A minibinder for a bacterial PIN domain nuclease

A tryptophan stands out at this site on a bacterial PIN domain nuclease, the only one in a surface of helices and loops that mixes hydrophobic patches with lysines and arginines. The binder is a mini-protein of 80 residues. Every structure and binding outcome here is a prediction, with no measured affinity behind it.

Target sequence: MRLLLDTHIWIWSHAEAHKLSSEVARELTNPQNERYLSAVSVWETILLLEKKRIRSKGDFLDWFKRSKLALGLIEVPLNWEIAREIRYTTLGYRDPADRFLVATAKVYDLTLVTADERLMHIPGLKVLANR

Starting binder sequence: QKIPVLEFGVHSIAFRLSLNITFYDVYKAAKAKGKSLEEAKELARQAAELVIKYEGKGDPEYAKRAREILNDFLKDIESQ

Folding the sequences together gives this model.
Amino acid sequence: MRLLLDTHIWIWSHAEAHKLSSEVARELTNPQNERYLSAVSVWETILLLEKKRIRSKGDFLDWFKRSKLALGLIEVPLNWEIAREIRYTTLGYRDPADRFLVATAKVYDLTLVTADERLMHIPGLKVLANR
Amino acid sequence: QKIPVLEFGVHSIAFRLSLNITFYDVYKAAKAKGKSLEEAKELARQAAELVIKYEGKGDPEYAKRAREILNDFLKDIESQ
């Protein structure tokens, strides 16, 4: 599977792994799967650190480099195709970051890993649900 | 209320993935050399135990968690 981690799934994988379901934890730890991360999730994590909603043991950039290597994270670039995909979303959803993640998953044909029920019902989106 | 901490502890997904990669690489290499399913699993288990010995440095929490992970991954392989 080609897995796109939403921001909370990525944070939980390092901070609160008990919040991951058995299925999500199994797929995230399957050596045959790919793990993708959007720059939007890195930005959201930095905002959470600035707001003191999460904490890092030491320098965040060093931690991020270690996470990228340890999980084999593949960066998904933002481009015009993603931007066009965002403009058509009318899902009653107002979070810009989630709109970027949904559009990214659709454009690159990735499976979005998420615990957000609102994202599980989007037409054309492949989801690995953390229930 | 304690805020979440970004870390690389023995309960992290990163630790679990690292052990699963070690086991799976040895398992696949043994199978590619014509070893039976059971021989390949045993060689992979032995490789994982060496990692536990040298990386764990005698820490019982490290060894306990690593063996739980290995057992779970063995069950996944057996179901394939």

At the start, the binder's N-terminal loop runs along target residues Ile54 to Lys57 and lays its Leu6 and Phe8 against that tryptophan, Trp63. The binder's first helix covers a patch that includes target Thr29, Pro31 and Leu71. Each step is compared with the baseline, the best design so far.

Step 1 mutates alanine 14 to isoleucine in the binder's first helix, and computed binding goes down. The alanine rests on target Leu71 alone, while isoleucine also reaches His14, Ser67 and Ala70. More contact does not help here, perhaps because the branched side chain crowds a tight space. The starting design remains the baseline.

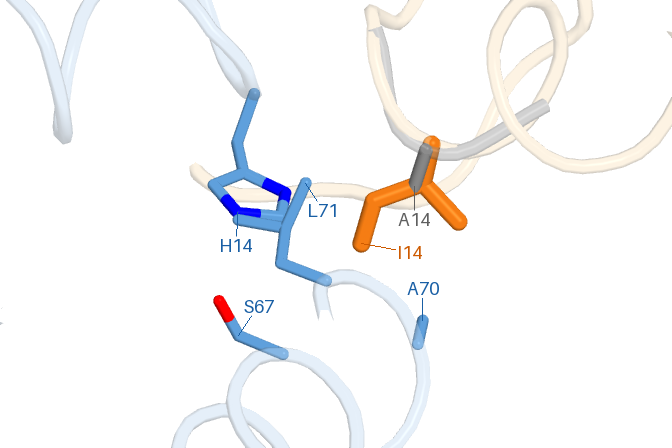
Alanine 14 to isoleucine beside target His14, Ser67, Ala70 and Leu71, with the old side chain gray, the new one orange and the target blue. Throughout, dashed lines are the polar contacts of just the one model drawn; the text goes by what most predictions agree on, which may be fewer bonds.

Step 2 combines glutamate 7 to glutamine, phenylalanine 8 to leucine, isoleucine 13 to leucine and alanine 14 to glycine. Predicted affinity is about the same. Binder residue 7 trades a salt bridge with target Lys57 for a backbone hydrogen bond with target His14. Leu8 keeps target Trp63 and Arg66 but loses His14 and Ser67, binder Leu13 matches the isoleucine's contacts, and Gly14 only grazes the target. Gains and losses may cancel, and the set is not kept.

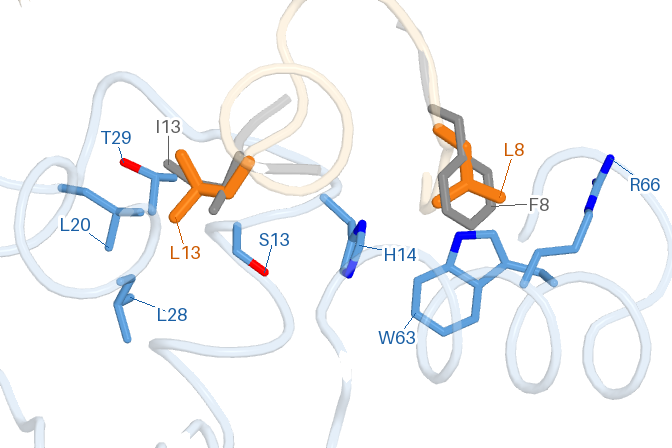
Isoleucine 13 to leucine and phenylalanine 8 to leucine, with target Ser13, His14, Leu20, Thr29, Trp63 and Arg66.

In step 3, leucine 6 to tryptophan, phenylalanine 8 to tyrosine, serine 12 to glutamate and tyrosine 24 to tryptophan together have a strongly negative predicted effect. The variant cannot be placed reliably on the target. All four side chains grow, including both that lie on target Trp63 and the one hydrogen-bonded to target Gln32. Crowding is plausible, but no single mutation can be blamed.

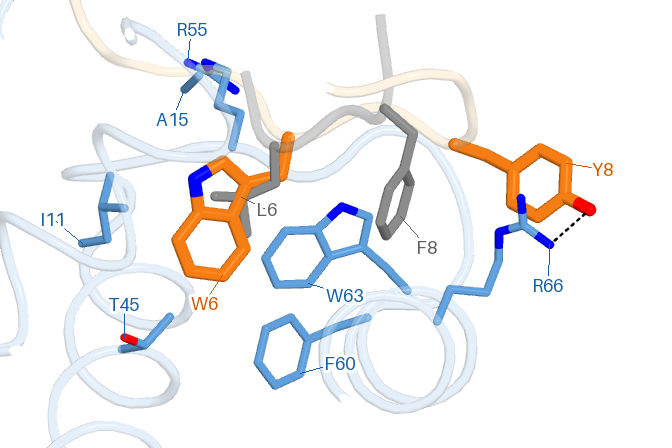
Leucine 6 to tryptophan and phenylalanine 8 to tyrosine, near target Ile11, Arg55, Phe60, Trp63 and Arg66.

Step 4 changes asparagine 20 to alanine in the first helix, and predicted affinity falls. The asparagine hydrogen-bonds to the backbone of target Thr29 and leans on Pro31. Alanine's methyl group cannot make that bond, and the binder's placement becomes uncertain, which suggests that the amide helps hold the helix in register.

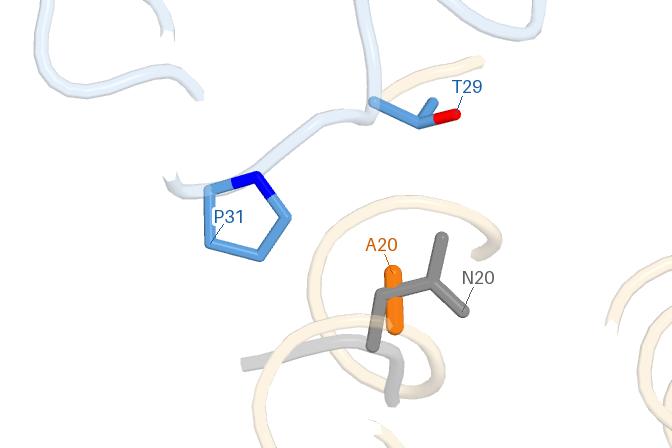
Asparagine 20 to alanine, with target Thr29 and Pro31.

With glutamate 7 to aspartate, step 5, computed binding goes up. This loop residue gives up its salt bridge to target Lys57 and instead hydrogen-bonds to target His14, including a link between the two backbones. Binder Leu6 gains contact with that histidine and Phe8 with target Ala70, although Leu6 leaves target Phe60. The loop appears to settle into a better position, and this design becomes the baseline.

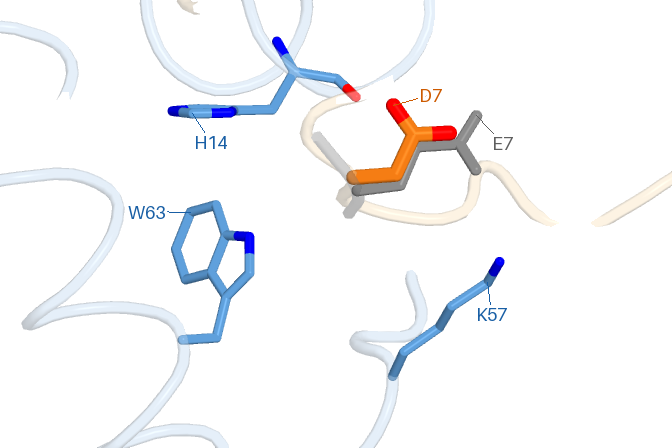
Glutamate 7 to aspartate, with target His14, Lys57 and Trp63.

Step 6 turns serine 12 to tyrosine, and predicted affinity falls sharply. The serine sits just before the first helix and only brushes target Ser13. With tyrosine there is no dependable model of the complex. A large ring probably lacks room so close to where binder Ile13 pairs with the target backbone.

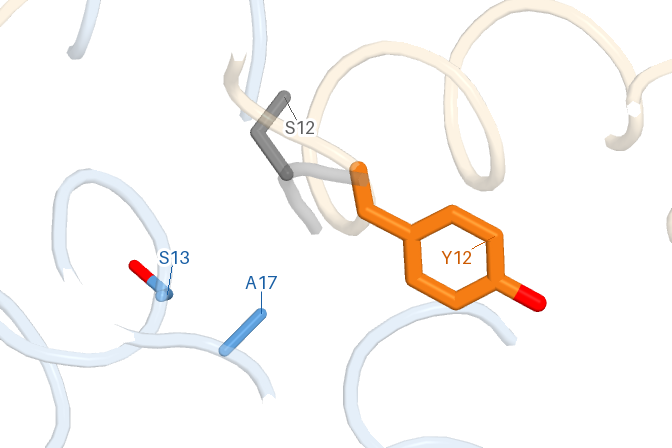
Serine 12 to tyrosine, with target Ser13 and Ala17.

The mutation in step 7 is valine 5 to aspartate, and its predicted effect is negative. Valine lies against target Arg55 and Lys57, while aspartate forms a salt bridge with Arg55 but loses that packing. A short, exposed ion pair may be poor compensation for nonpolar contact with the stems of these long side chains.

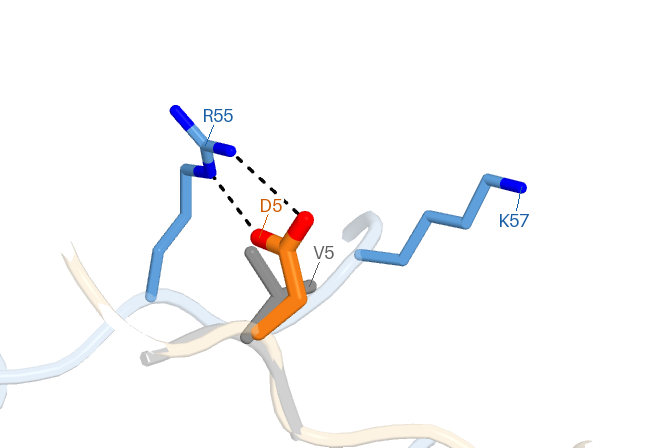
Valine 5 to aspartate, with target Arg55 and Lys57.

Step 8 brings proline 4 to arginine, phenylalanine 8 to methionine, isoleucine 13 to leucine and alanine 14 to serine. Computed binding goes down steeply. Binder Arg4 keeps the backbone bond to target Arg55 but loses the proline's packing on Glu16 and Ile54, and Met8 lets go of target Ala70. Binder Leu13 adds target Leu28, and Ser14 meets target Ala70 and Leu71. A floppier loop with an extra positive charge beside a basic surface could be responsible, though the mutations are not separated.

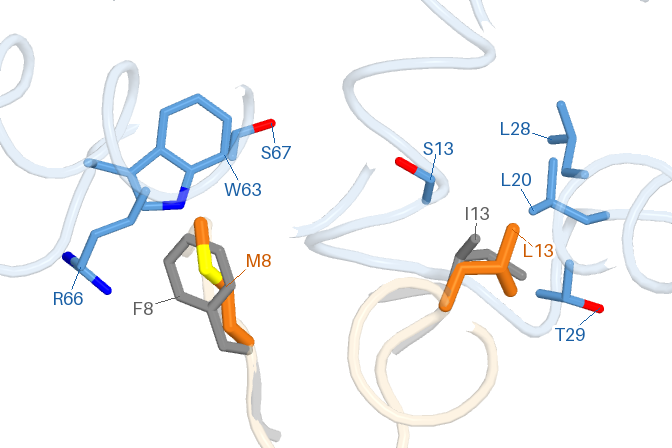
Isoleucine 13 to leucine and phenylalanine 8 to methionine, with target Ser13, Leu20, Leu28, Thr29, Trp63 and Arg66.

Step 9 makes isoleucine 3 to leucine, leucine 6 to histidine, alanine 14 to lysine and isoleucine 21 to glutamate, and predicted affinity falls a long way. No trustworthy bound arrangement emerges. Polar or charged groups replace binder side chains facing target Trp63, Leu71 and Pro31, which may be costly on such nonpolar surfaces, but their shares of the loss are unknown.

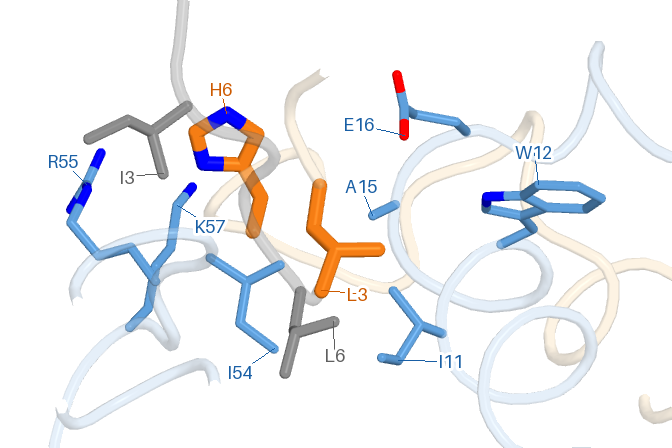
Leucine 6 to histidine and isoleucine 3 to leucine, laid onto the earlier design's pose near target Ile11, Ala15, Ile54 and Arg55.

For asparagine 20 to histidine, step 10, the predicted effect is strongly negative. As with alanine, the position of the binder is left in doubt. Histidine can donate a hydrogen bond, but its ring probably cannot match the amide's fit between the target's Thr29 backbone and Pro31.

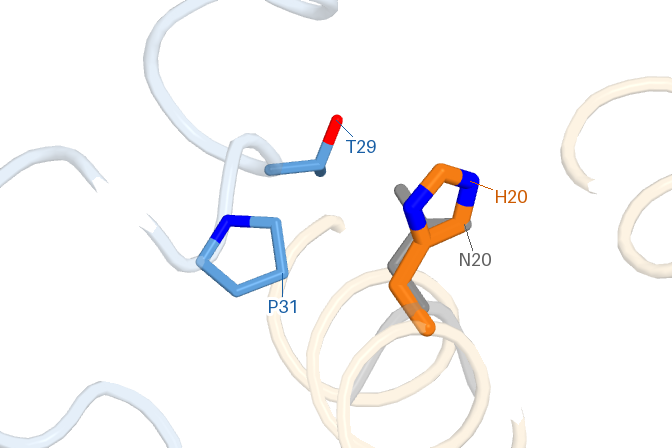
Asparagine 20 to histidine, with target Thr29 and Pro31.

Step 11 joins phenylalanine 8 to tyrosine, serine 12 to phenylalanine, alanine 14 to tryptophan and isoleucine 21 to glycine. Computed binding goes far down, and the complex has no reliable geometry. Rings arrive at binder positions 12 and 14, where added bulk has already fared poorly, and glycine removes the side chain that covers target Pro31. Any of the four could contribute.

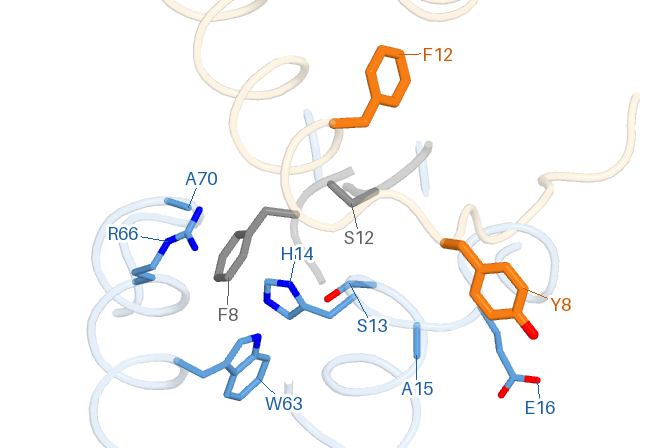
Phenylalanine 8 to tyrosine and serine 12 to phenylalanine, laid onto the earlier design's pose near target Ser13, His14, Trp63 and Arg66.

Step 12, leucine 6 to serine, leaves predicted affinity roughly level. The leucine touches target Ile11, His14, Ile54, Ser56 and Trp63 and pairs with the Arg55 backbone. Serine makes no lasting contact, and binder Ile3 and Pro4 lose their packing too, while Ile13 picks up target Leu28. The contacts do not explain why so much loss costs so little. The baseline keeps its leucine.

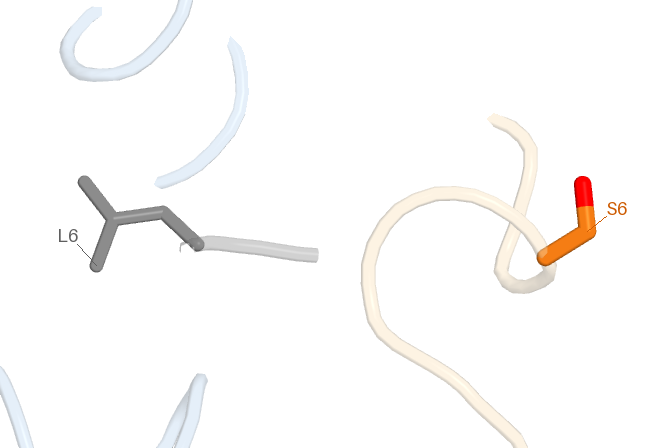
Leucine 6 to serine, with the old binder laid onto the new pose and no target residue close enough to draw.

In step 13 the mutations are valine 5 to tyrosine, aspartate 7 to histidine, isoleucine 13 to threonine and isoleucine 21 to leucine, and predicted affinity falls. Binder Tyr5 adds target Ser56, Leu21 adds target Leu71, and His7 still hydrogen-bonds to target His14. The smaller, more polar Thr13 keeps its backbone bond but loses target Ala25 and Thr29. That thinner hydrophobic packing is one possible cause among the four changes.

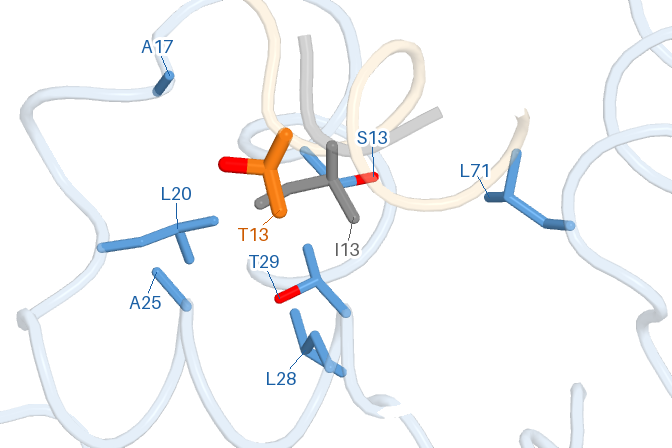
Isoleucine 13 to threonine, with target Ser13, Leu20, Ala25, Leu28 and Thr29.

Step 14 changes serine 12 to threonine, and the predicted effect is positive. Where serine only skims target Ser13, threonine packs against target His14. One extra methyl group seems to fill a gap too small for tyrosine. Thr12 joins Asp7 in the baseline.

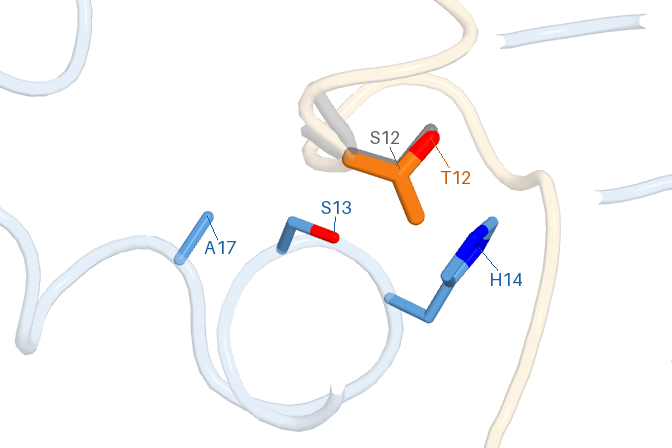
Serine 12 to threonine, with target Ser13, His14 and Ala17.

Step 15 applies aspartate 7 to glutamine, phenylalanine 8 to glutamate, arginine 16 to asparagine and leucine 17 to tryptophan. Computed binding goes down heavily, with no credible placement of the binder. The set puts a charge where a ring lay on target Trp63, shortens the residue hydrogen-bonded to target Thr29, and enlarges the one lodged among target Thr29, Arg35 and Leu71. Both loop and helix may be disturbed.

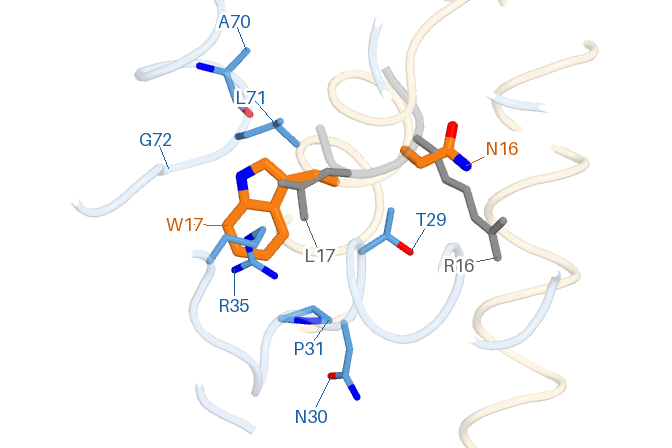
Leucine 17 to tryptophan and arginine 16 to asparagine, with target Thr29, Pro31, Arg35 and Leu71.

Step 16 combines valine 5 to glutamate, histidine 11 to asparagine, alanine 14 to proline and threonine 22 to isoleucine, and predicted affinity rises. Valine has only glancing contacts in this baseline, whereas glutamate packs on target Arg55 and Lys57 and forms a salt bridge with Arg55. Its length may allow both, which aspartate did not manage. Binder Pro14 packs on target His14 and Leu71, and proline often suits the first turn of a helix. Binder Asn11, like the histidine, just brushes target Ala17, and position 22 stays off the interface. Binder Ile3 also gains target Lys52 and Arg55. The credit belongs to the group, and all four enter the baseline.

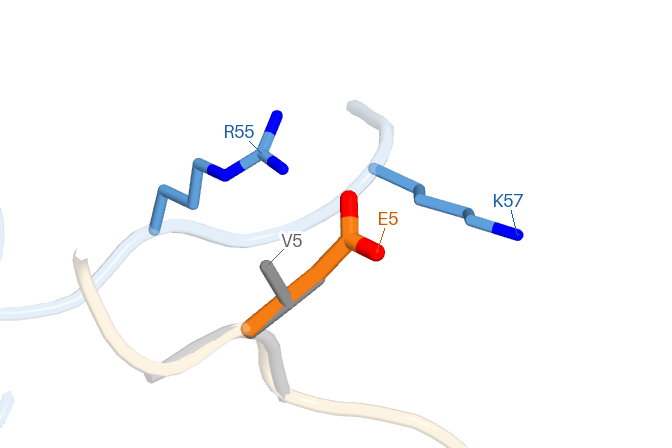
Valine 5 to glutamate, with target Arg55 and Lys57.

After aspartate 7 to glutamate, step 17, computed binding is essentially unchanged. Glutamate now makes the same hydrogen bonds to target His14, rather than its original salt bridge. The loop's position may therefore matter more than the length of this side chain. Aspartate stays.

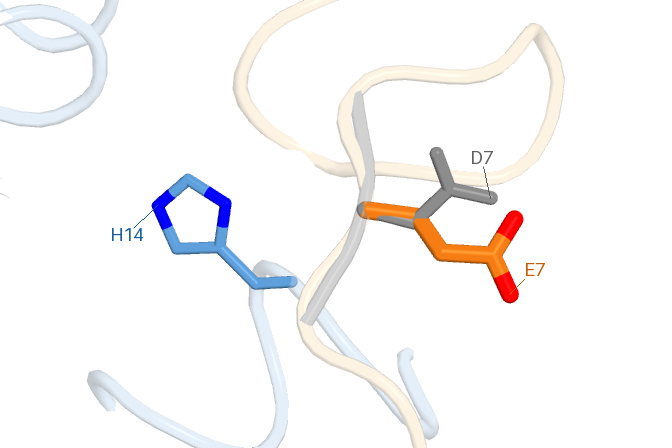
Aspartate 7 to glutamate, with target His14.

Step 18 changes aspartate 7 to proline, and predicted affinity falls sharply. The hydrogen bonds to target His14 vanish along with all steady contact at this position, and binder Pro4 leaves target Glu16. Proline has no backbone NH to donate and restricts the chain's shape, either of which could undo the pairing.

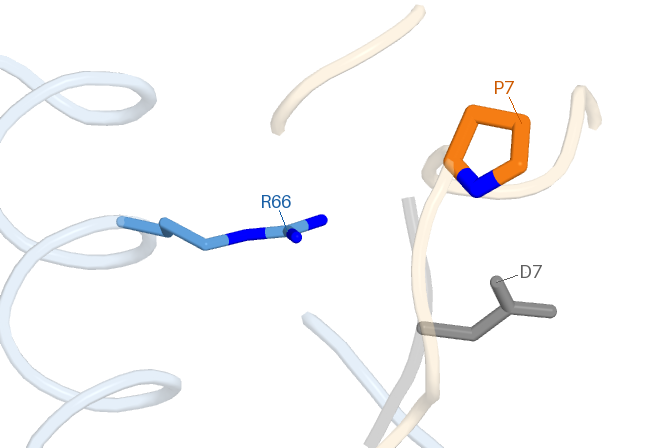
Aspartate 7 to proline, with the old binder laid onto the new pose near target Arg66.

In step 19, leucine 6 to lysine has a negative predicted effect. Lysine finds no stable contact in the leucine's place by target Ile11, Ile54 and Trp63, and binder Ile3 comes away from target Lys52, Ile54 and Arg55. Serine also lost these leucine contacts, at little cost in an earlier baseline, so the extra penalty may come from a positive charge near a basic loop.

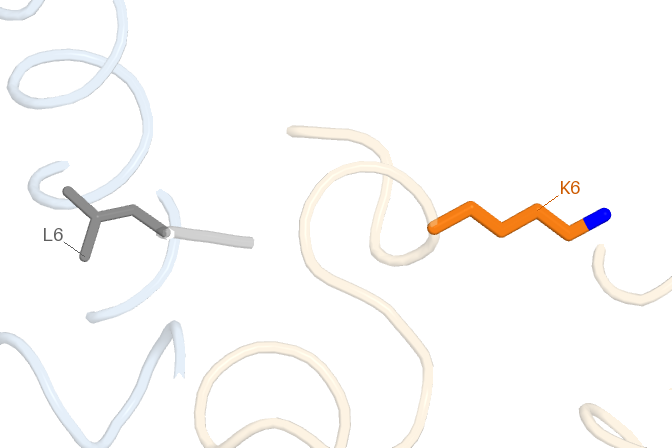
Leucine 6 to lysine, with the old binder laid onto the new pose and no target residue close enough to draw.

The best design is the one from step 16, carrying Glu5, Asp7, Asn11, Thr12, Pro14 and Ile22. Its computed binding is far above that of the start, and its interface is predicted with confidence.

Final binder sequence: QKIPELDFGVNTIPFRLSLNIIFYDVYKAAKAKGKSLEEAKELARQAAELVIKYEGKGDPEYAKRAREILNDFLKDIESQ

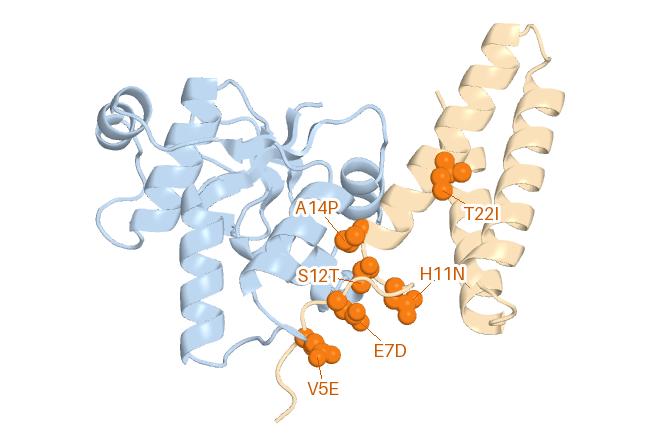
The final complex, with the target pale blue, the binder pale orange and the side chains that differ from the start as orange spheres.

The predictions favor a binder loop that pairs with the target backbone at Arg55 and His14. Binder position 7 does well with aspartate or glutamate bonded to that histidine, and position 12 with a small threonine against it. Leu6 and Phe8 supply hydrophobic cover for target Trp63, although serine is tolerated at 6. Pro4 packs on target Ile54, and Glu5 complements target Arg55, with support only as part of a group.

Along the binder's first helix, the predictions favor isoleucine or leucine at 13, a compact residue such as alanine or proline at 14, and asparagine at 20 to reach the target's Thr29 backbone. Binder Arg16, Leu17, Ile21 and Tyr24 complete the interface around target Thr29, Pro31 and Gln32, though none is tested alone. The models argue against aspartate at binder position 5, lysine at 6, proline at 7, bulk at 12 or 14, and alanine or histidine at 20.